Side-chain changes in a minibinder against a ChsH2 OB-fold protein

The target was the ChsH2 C-terminal OB-fold domain-containing protein from Alphaproteobacteria.

Target sequence: MTDFILPEASPQADATFRAGLAAGKFLIQRSTKTGEYVFYPRALSPTTGADDLEWVEASGRGTVYASTIIRRPVKFGGDINNVLVDLDEGPRMFSRIIDVDNEAVEIGMKVQAVVMTPDFGPNAKSGEPAVFFKPAE

Starting minibinder sequence: ELVYEYSAQYGPEYPVPIYRRFGKGLEEVAKKYGITIEEKPNHIITEPKEPSEDLIVSIMKFKKPGEYFLVIKERR

A model of the two together, with the target as the first chain:
């Protein structure tokens, strides 16, 4: 199996984002030059290549763009959904939809971000929050 | 083509998934990665033939018809 390694993210941007989550805020970035929103947390704007990103609080509104359901034995945590969400601000992000049966998740479904600590995975042990989404109106 | 979704490290799932875009050969991809699939209008349901706590392989259905991502998640 090929080694799955993320390119290293900006440590400062990562720390700022995680501090926002600890305060219950979903922060994203915006270029001061173009007005384009950026997520994941980065040091440099992907459009300008420059250090022109400012932090803003995301609306948390989004739309499901892609969806899967993964069958898993209960001993490994049971079935899950995974989605790509298009934020209203433009960036697309990977997450999980809560407060709904997995089978009820629909492509095109409107969702709202929820900052919370999951009761599973590394975040449950560390107590660190993450960004989930739930159905919106 | 391999595509990384870096935003996954800030959501509820670790490890971070790797995507490979494809548009045909759905059953061939499923067979290669040891998963069974059922395609629905709003998602693809995947089930591993040999479940693993540390490695999850699935196929994500996109809004754009005929477009799929192979998603590989590896727990650290």
């Amino acid at each position: 199996m090929t080694d799955f390694i993320l390119p290293e993210a900006s440590p400062q941007a990562d720390a700022t984002f995680r501090a926002g989550l600890a305060a219950g805020k979903f922060l994203i970035q915006r270029s001061t030059k173009t007005g384009e929103y950026v997520f994941y947390p980065r040091a440099l704007s992907p459009t300008t290549g420059a250090d022109d990103l400012e932090w803003v609080e995301a609306s948390g509104r989004g739309t499901v763009y892609a969806s899967t359901i993964i069958r898993r034995p209960v001993k490994f945590g049971g079935d899950i959904n995974n989605v790509l969400v298009d934020l209203d601000e433009g960036p697309r992000m990977f997450s999980r939809i809560i407060d709904v049966d997995n089978e009820a998740v629909e492509i095109g479904m409107k969702v709202q971000a929820v900052v919370m600590t999951p009761d599973f995975g590394p975040n449950a042990k560390s107590g660190e929050p993450a960004v989930f989404f739930k159905p919106a109106e | 083509e391999l595509v990384y979704e870096y935003s996954a490290q800030y959501g509820p799932e670790y490890p971070v998934p790797i995507y490979r875009r494809f548009g045909k050969g759905l059953e061939e991809v499923a067979k290669k990665y040891g998963i069974t699939i059922e395609e629905k209008p709003n998602h693809i349901i995947t089930e591993p033939k040999e479940p693993s706590e540390d490695l999850i392989v699935s196929i994500m259905k996109f809004k754009k018809p005929g477009e799929y991502f192979l998603v590989i998640k590896e727990r650290r």

All structures and binding changes described here were predicted by a computational model, not observed in experiments.

1. The first candidate put aspartate in place of Ser7 and glutamine in place of Tyr14, both in binder loops, and came out about level with the start in the prediction. Position 7 had no stable contact with either side chain. Tyr14 had hydrogen-bonded to target Arg18 and rested on target Pro122, whereas glutamine only grazed the proline, suggesting that these contacts were dispensable. Neither change was kept.

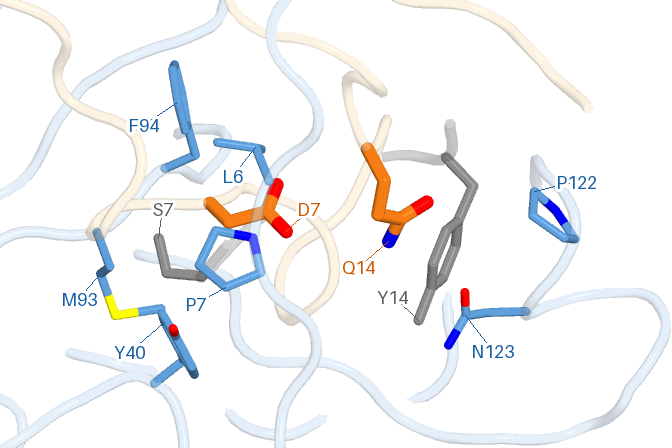
Aspartate in place of Ser7 and glutamine in place of Tyr14 near target Tyr40 and Pro122, with old side chains gray, new ones orange and target residues blue. Here and below, any dashes link polar atoms that lie close in one sampled model; some don't hold up in repeat predictions, and the text doesn't count them.

2. With isoleucine in place of Asn42, in a binder loop, the candidate underperformed the start by a wide margin in silico. Asparagine had lain against target Glu106 and hydrogen-bonded to the backbone of target Ile107. An isoleucine side chain cannot form that bond, but the candidate could not be placed reliably on the target, so this explanation remained tentative.

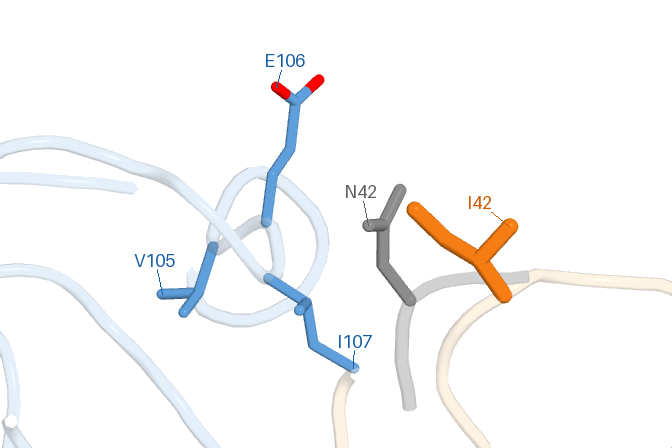
Isoleucine in place of Asn42, overlaid on the earlier pose beside target Val105, Glu106 and Ile107.

3. Asparagine in place of Ser7 and valine in place of Ile18 left the prediction essentially unchanged. The loop asparagine reached target Tyr40 and hydrogen-bonded to the backbone of target Pro7, while the shorter valine, in the binder's first strand, nearly lost touch with target Phe4. Gain and loss may have cancelled, or both may have mattered little. The starting design was retained.

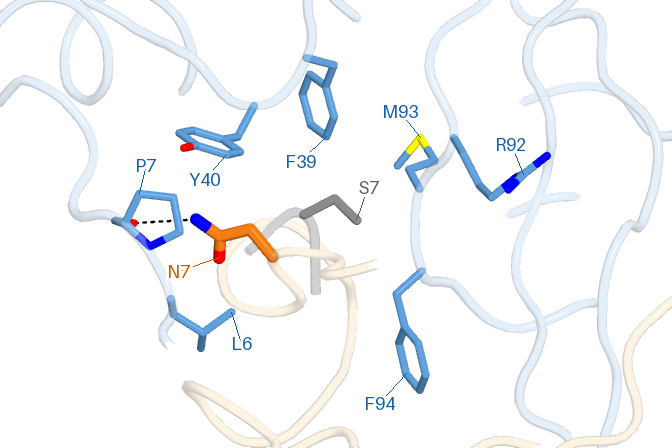
Asparagine in place of Ser7, near target Pro7, Phe39 and Tyr40.

4. Leucine in place of Glu47, in the binder's third strand, came out far behind the start in the prediction. Glutamate had rested against target Arg71; leucine made a backbone hydrogen bond to that residue and contacted target Ile70 and Arg72. The binder also shifted, separating its Pro17 from target Phe94 and its Ile18 from target Phe4. The rearrangement may have cost more than the new contacts returned.

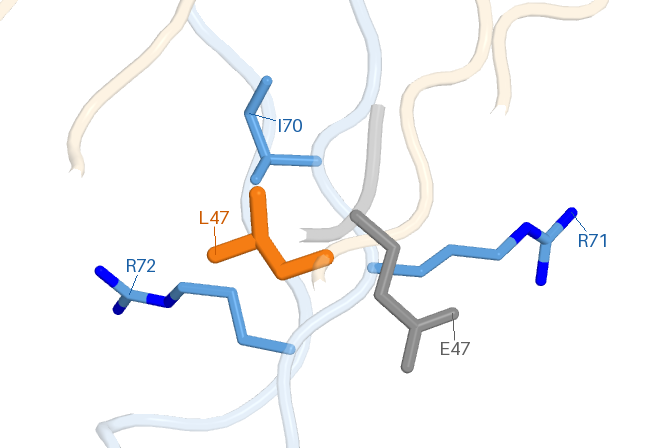
Leucine in place of Glu47 beside target Ile70, Arg71 and Arg72, with the old binder overlaid on the new pose.

5. A candidate with phenylalanine in place of Tyr4 and aspartate in place of Pro41 roughly matched the start in silico. Neither binder loop position had held a lasting contact. The new phenylalanine met the target's Phe4, while aspartate found no partner. The added aromatic contact brought no evident benefit in this pairing, and both changes were dropped.

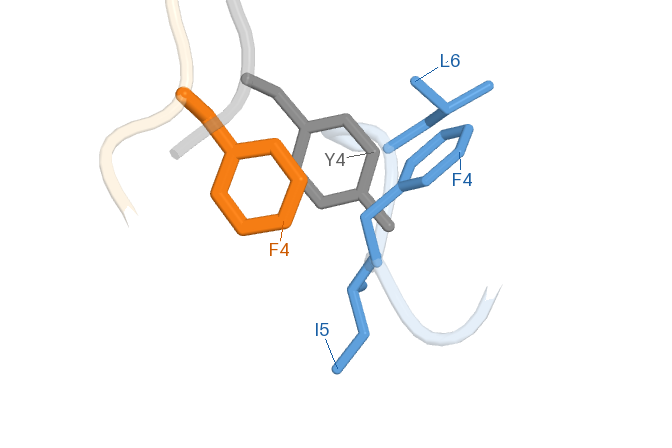
Phenylalanine in place of binder Tyr4, near target Phe4, Ile5 and Leu6.

6. Glycine in place of Ala8 made no appreciable difference to the prediction and was not kept. Neither residue engaged the target steadily from this loop position. Binder Tyr14 lost its hydrogen bond to target Arg18, a second indication that this bond contributed little.

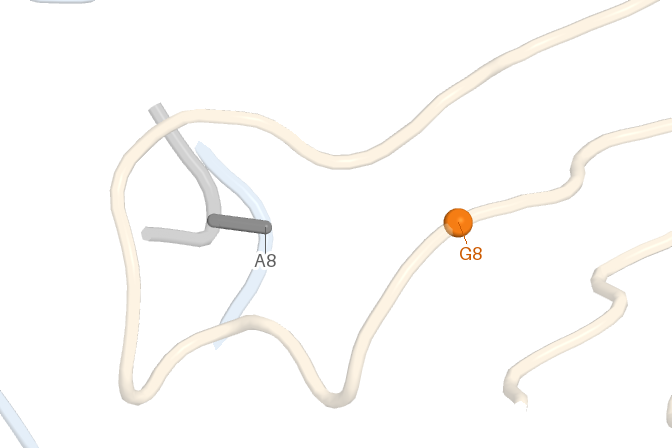
Glycine in place of Ala8, with the old binder overlaid on the new pose and no target residue near enough to draw.

7. Serine in place of Phe62, in the binder's fourth strand, outperformed the start in silico. Both residues contacted target Tyr65 and Ala66, so the large ring appeared unnecessary. Elsewhere, binder Ile44 settled against target Thr68, binder Thr46 hydrogen-bonded to it, and binder Asn42 now bonded to target Ile107 through its backbone instead of its side chain. A smaller residue may have let the strands seat better. This became the best design so far.

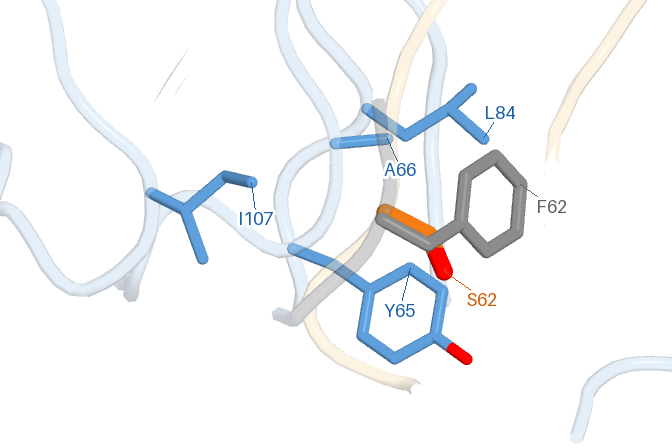
Serine in place of Phe62, near target Tyr65, Ala66, Leu84 and Ile107.

8. Histidine in place of Glu5 and phenylalanine in place of Tyr10, both in a loop of the Ser62 design, came out about even with it in the prediction. Position 5 lost a marginal contact with target Phe4. Lacking the hydroxyl, phenylalanine gave up the hydrogen bond to target Asp14 but stayed against target Phe17, Tyr40 and Pro41, so the ring probably mattered more. Neither change was carried forward.

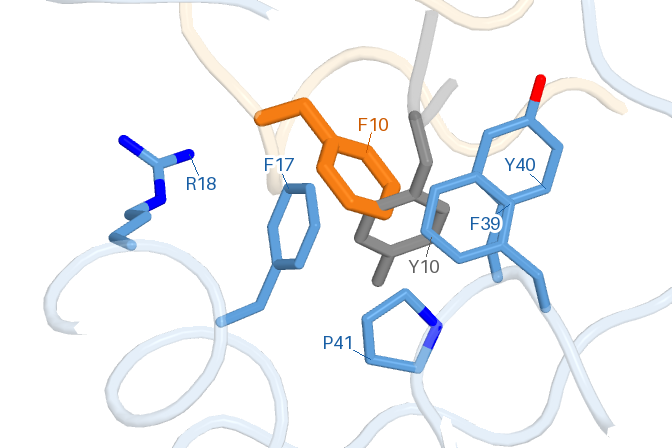
Phenylalanine in place of Tyr10 near target Phe17, Tyr40 and Pro41, with the old binder overlaid on the new pose.

9. With lysine in place of His43 and arginine in place of Ile56, the candidate came out ahead of the Ser62 design in the prediction. On the third strand, histidine had touched only target Ile69. The long, flexible lysine also contacted target Ser67 and hydrogen-bonded to the backbone of target Glu103 and Val105, whose carbonyl oxygens suit an ammonium group. The loop arginine lost isoleucine's contacts with target Ile70 and Arg72. Neither change was tested alone, so credit could not be divided; both joined Ser62 in the best design so far.

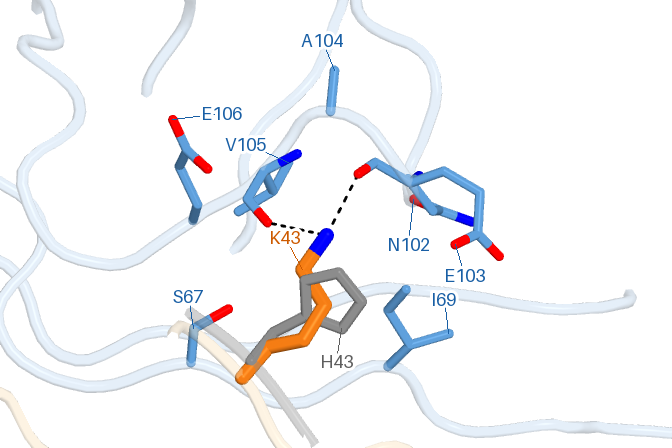
Lysine in place of His43, near target Ser67, Ile69, Glu103 and Val105.

10. Tyrosine in place of Glu13 and serine in place of Ile59 greatly underperformed the best design so far in silico. The loop glutamate had formed a salt bridge with target Arg96, hydrogen-bonded to target Asn82 and touched target Phe94; tyrosine lay against target Arg18 instead. Serine preserved the fourth strand's backbone bond to target Thr68, although it generally favors strands less than isoleucine does. Either change could have been responsible.

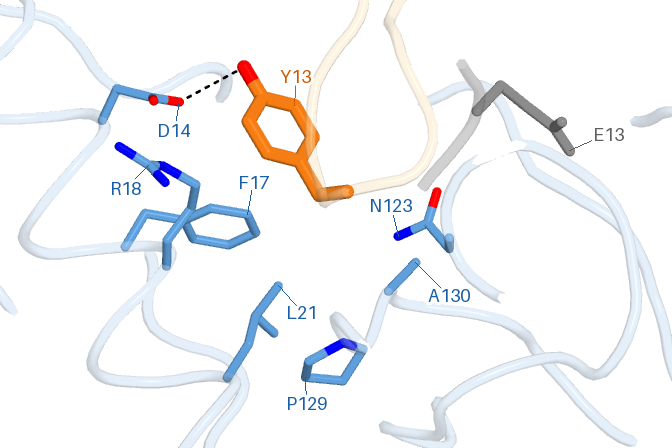
Tyrosine in place of Glu13 near target Asp14, Phe17 and Arg18, with the old binder overlaid on the new pose.

11. Aspartate in place of Pro12 fell behind the best design so far in the prediction. This loop proline had sat against target Ser95 and Phe132. Aspartate kept the Phe132 contact and gained a salt bridge to target Arg96, but neighboring binder Glu13 lost its hold on target Asn82 and Phe94. The new charge pair apparently did not make up for disturbing the loop.

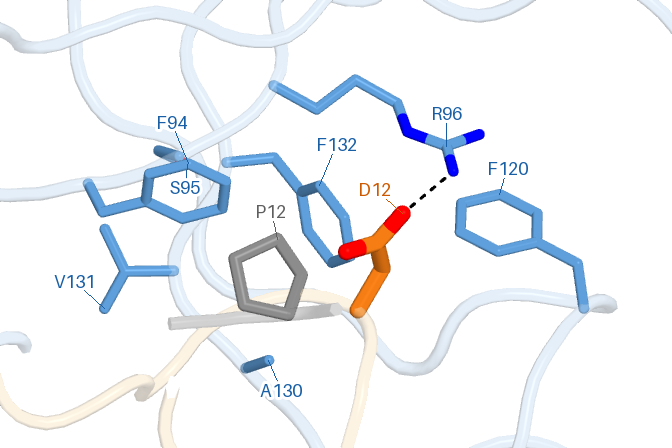
Aspartate in place of Pro12, near target Ser95, Arg96 and Phe132.

12. The candidate carrying aspartate in place of Tyr14 and arginine in place of Tyr19 came out far behind the best design so far in the prediction. Tyr14 had covered target Gly121 and Pro122, while aspartate only brushed the latter. On the first strand, Tyr19 had lain against the hydrophobic target residues Leu84 and Phe94, whereas charged arginine made no stable contact. The earlier tolerance of glutamine at position 14 pointed toward position 19, without excluding harm from aspartate.

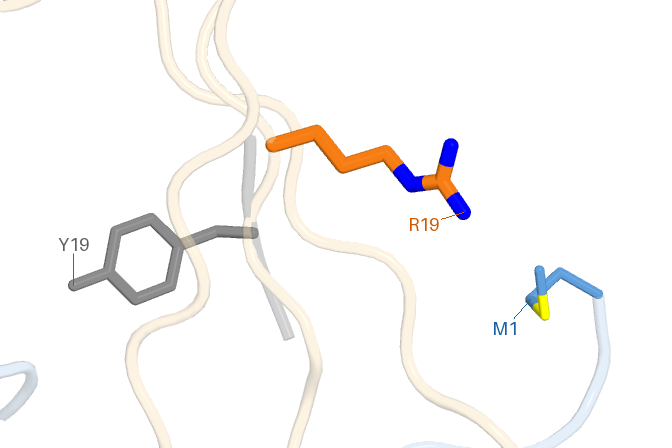
Arginine in place of Tyr19 near target Met1, with the old binder overlaid on the new pose.

13. Threonine in place of Glu67, on the binder's fifth strand, underperformed the best design so far in silico. Glutamate had both touched target Tyr65 and hydrogen-bonded to it. Threonine did neither, probably because it was too short, and the binder shifted on the target.

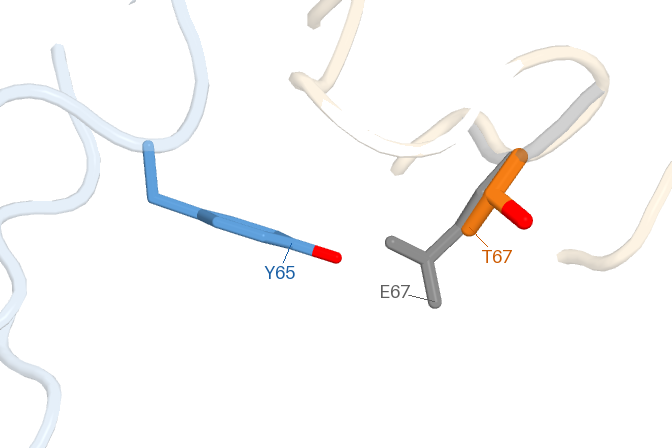
Threonine in place of Glu67, shown with target Tyr65.

14. Valine in place of Pro12 put the candidate far behind the best design so far in the prediction. Valine lost proline's contacts with target Ser95 and Phe132 and only skimmed target Asn123 and Ala130. Binder Tyr10 and Glu13 also lost hydrogen bonds. Since both a charged and a hydrophobic replacement fared poorly, proline's constrained backbone likely helped to position this loop.

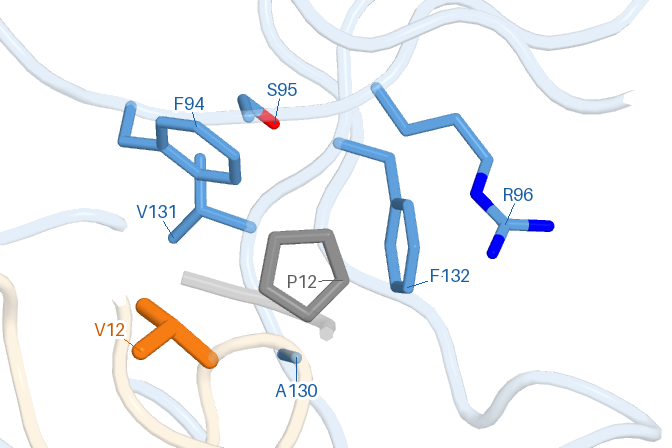
Valine in place of Pro12, near target Ser95, Ala130 and Phe132.

15. With serine in place of Phe69, on the fifth strand, the binder underperformed the best design so far in silico. The ring had spanned target Tyr65, Ala66 and Leu84, which serine scarcely reached, and binder Tyr19 parted from target Phe94. Unlike position 62, this position appeared to need a large nonpolar side chain to cover the patch.

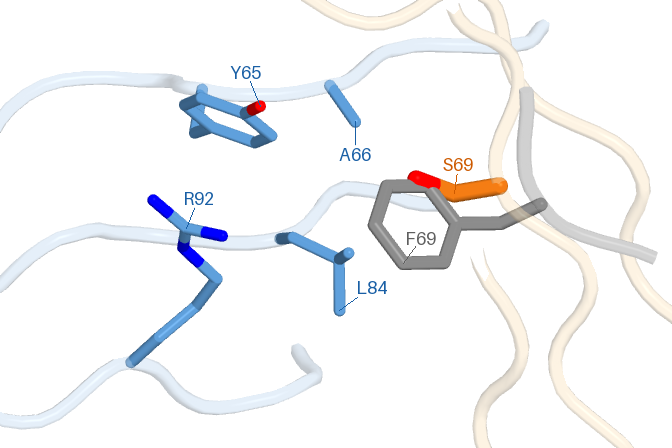
Serine in place of Phe69, near target Tyr65, Ala66 and Leu84.

16. Lysine in place of Asn42 together with methionine in place of Lys43 came out far behind the best design so far in the prediction. Position 42 kept its backbone bond to target Ile107 but no longer nestled against it. Methionine still touched target Ile69 but could not donate lysine's hydrogen bonds to target Glu103 and Val105, and binder Ile44 lost its backbone pairing with target Ser67. These losses plausibly loosened the strand, though the two changes were not separated.

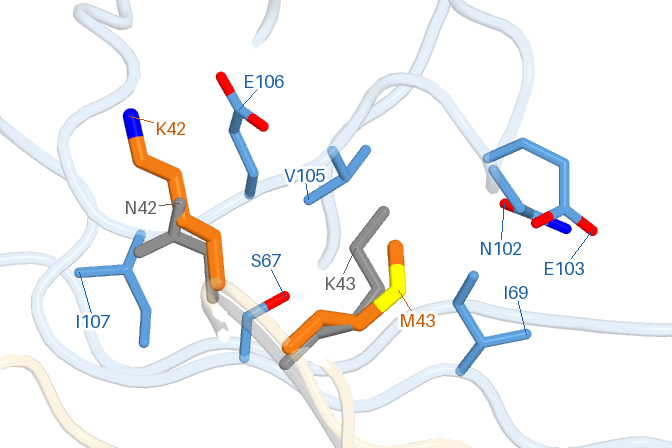
Lysine in place of Asn42 and methionine in place of Lys43, near target Ile69, Glu103, Val105 and Ile107.

17. Glutamate in place of Tyr6 performed on a par with the best design so far in silico. The loop tyrosine had leaned on target Tyr40, and glutamate held no steady contact, suggesting that this aromatic pairing added little. The change was not kept.

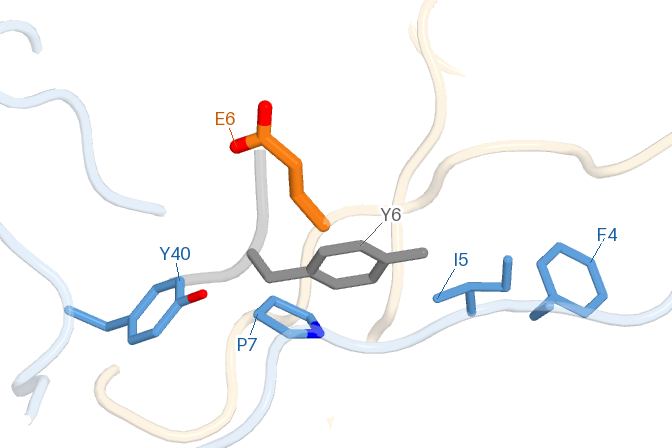
Glutamate in place of Tyr6, near target Phe4, Pro7 and Tyr40.

The best design overall was candidate 9, with lysine in place of His43, arginine in place of Ile56 and serine in place of Phe62. It came out far ahead of the start in the prediction, and its interface was modelled with confidence.

Final sequence: ELVYEYSAQYGPEYPVPIYRRFGKGLEEVAKKYGITIEEKPNKIITEPKEPSEDLRVSIMKSKKPGEYFLVIKERR

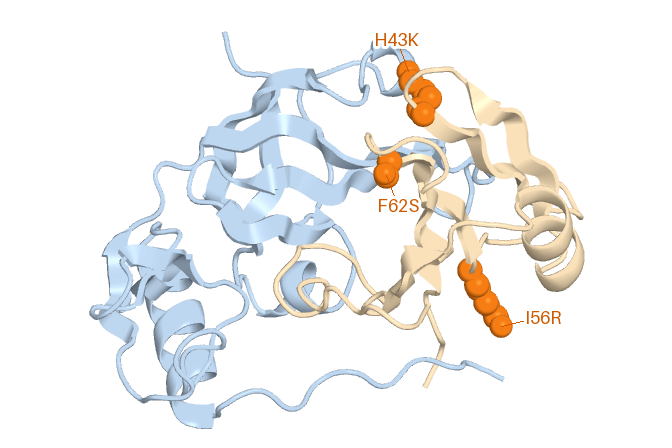
The whole final complex, with the target pale blue, the binder pale orange and side chains that differ from the start as orange spheres.

The predictions favored a binder whose third and fourth strands paired, backbone to backbone, with the target stretch from Tyr65 to Arg71. Along this edge, they preferred asparagine at binder position 42, glutamate at 47 beside target Arg71, and small serine over phenylalanine at 62. Lysine at 43, able to donate hydrogen bonds to the target backbone, was favored in combination with arginine at 56. Binder Met60 lay centrally in the interface but was never varied.

Beyond those strands, the predictions favored aromatic rings at binder positions 69 and probably 19, together covering target Tyr65, Leu84 and Phe94. They also favored a glutamate long enough to reach target Tyr65 from binder position 67, proline at 12 and, less certainly, glutamate at 13. Either tyrosine or phenylalanine served at 10, and positions 4 to 8 tolerated the changes tried. The changes to avoid, by these predictions, were replacing the loop proline, shortening the side chains at 67 and 69, and putting hydrophobic residues at 42, 47 and possibly 43.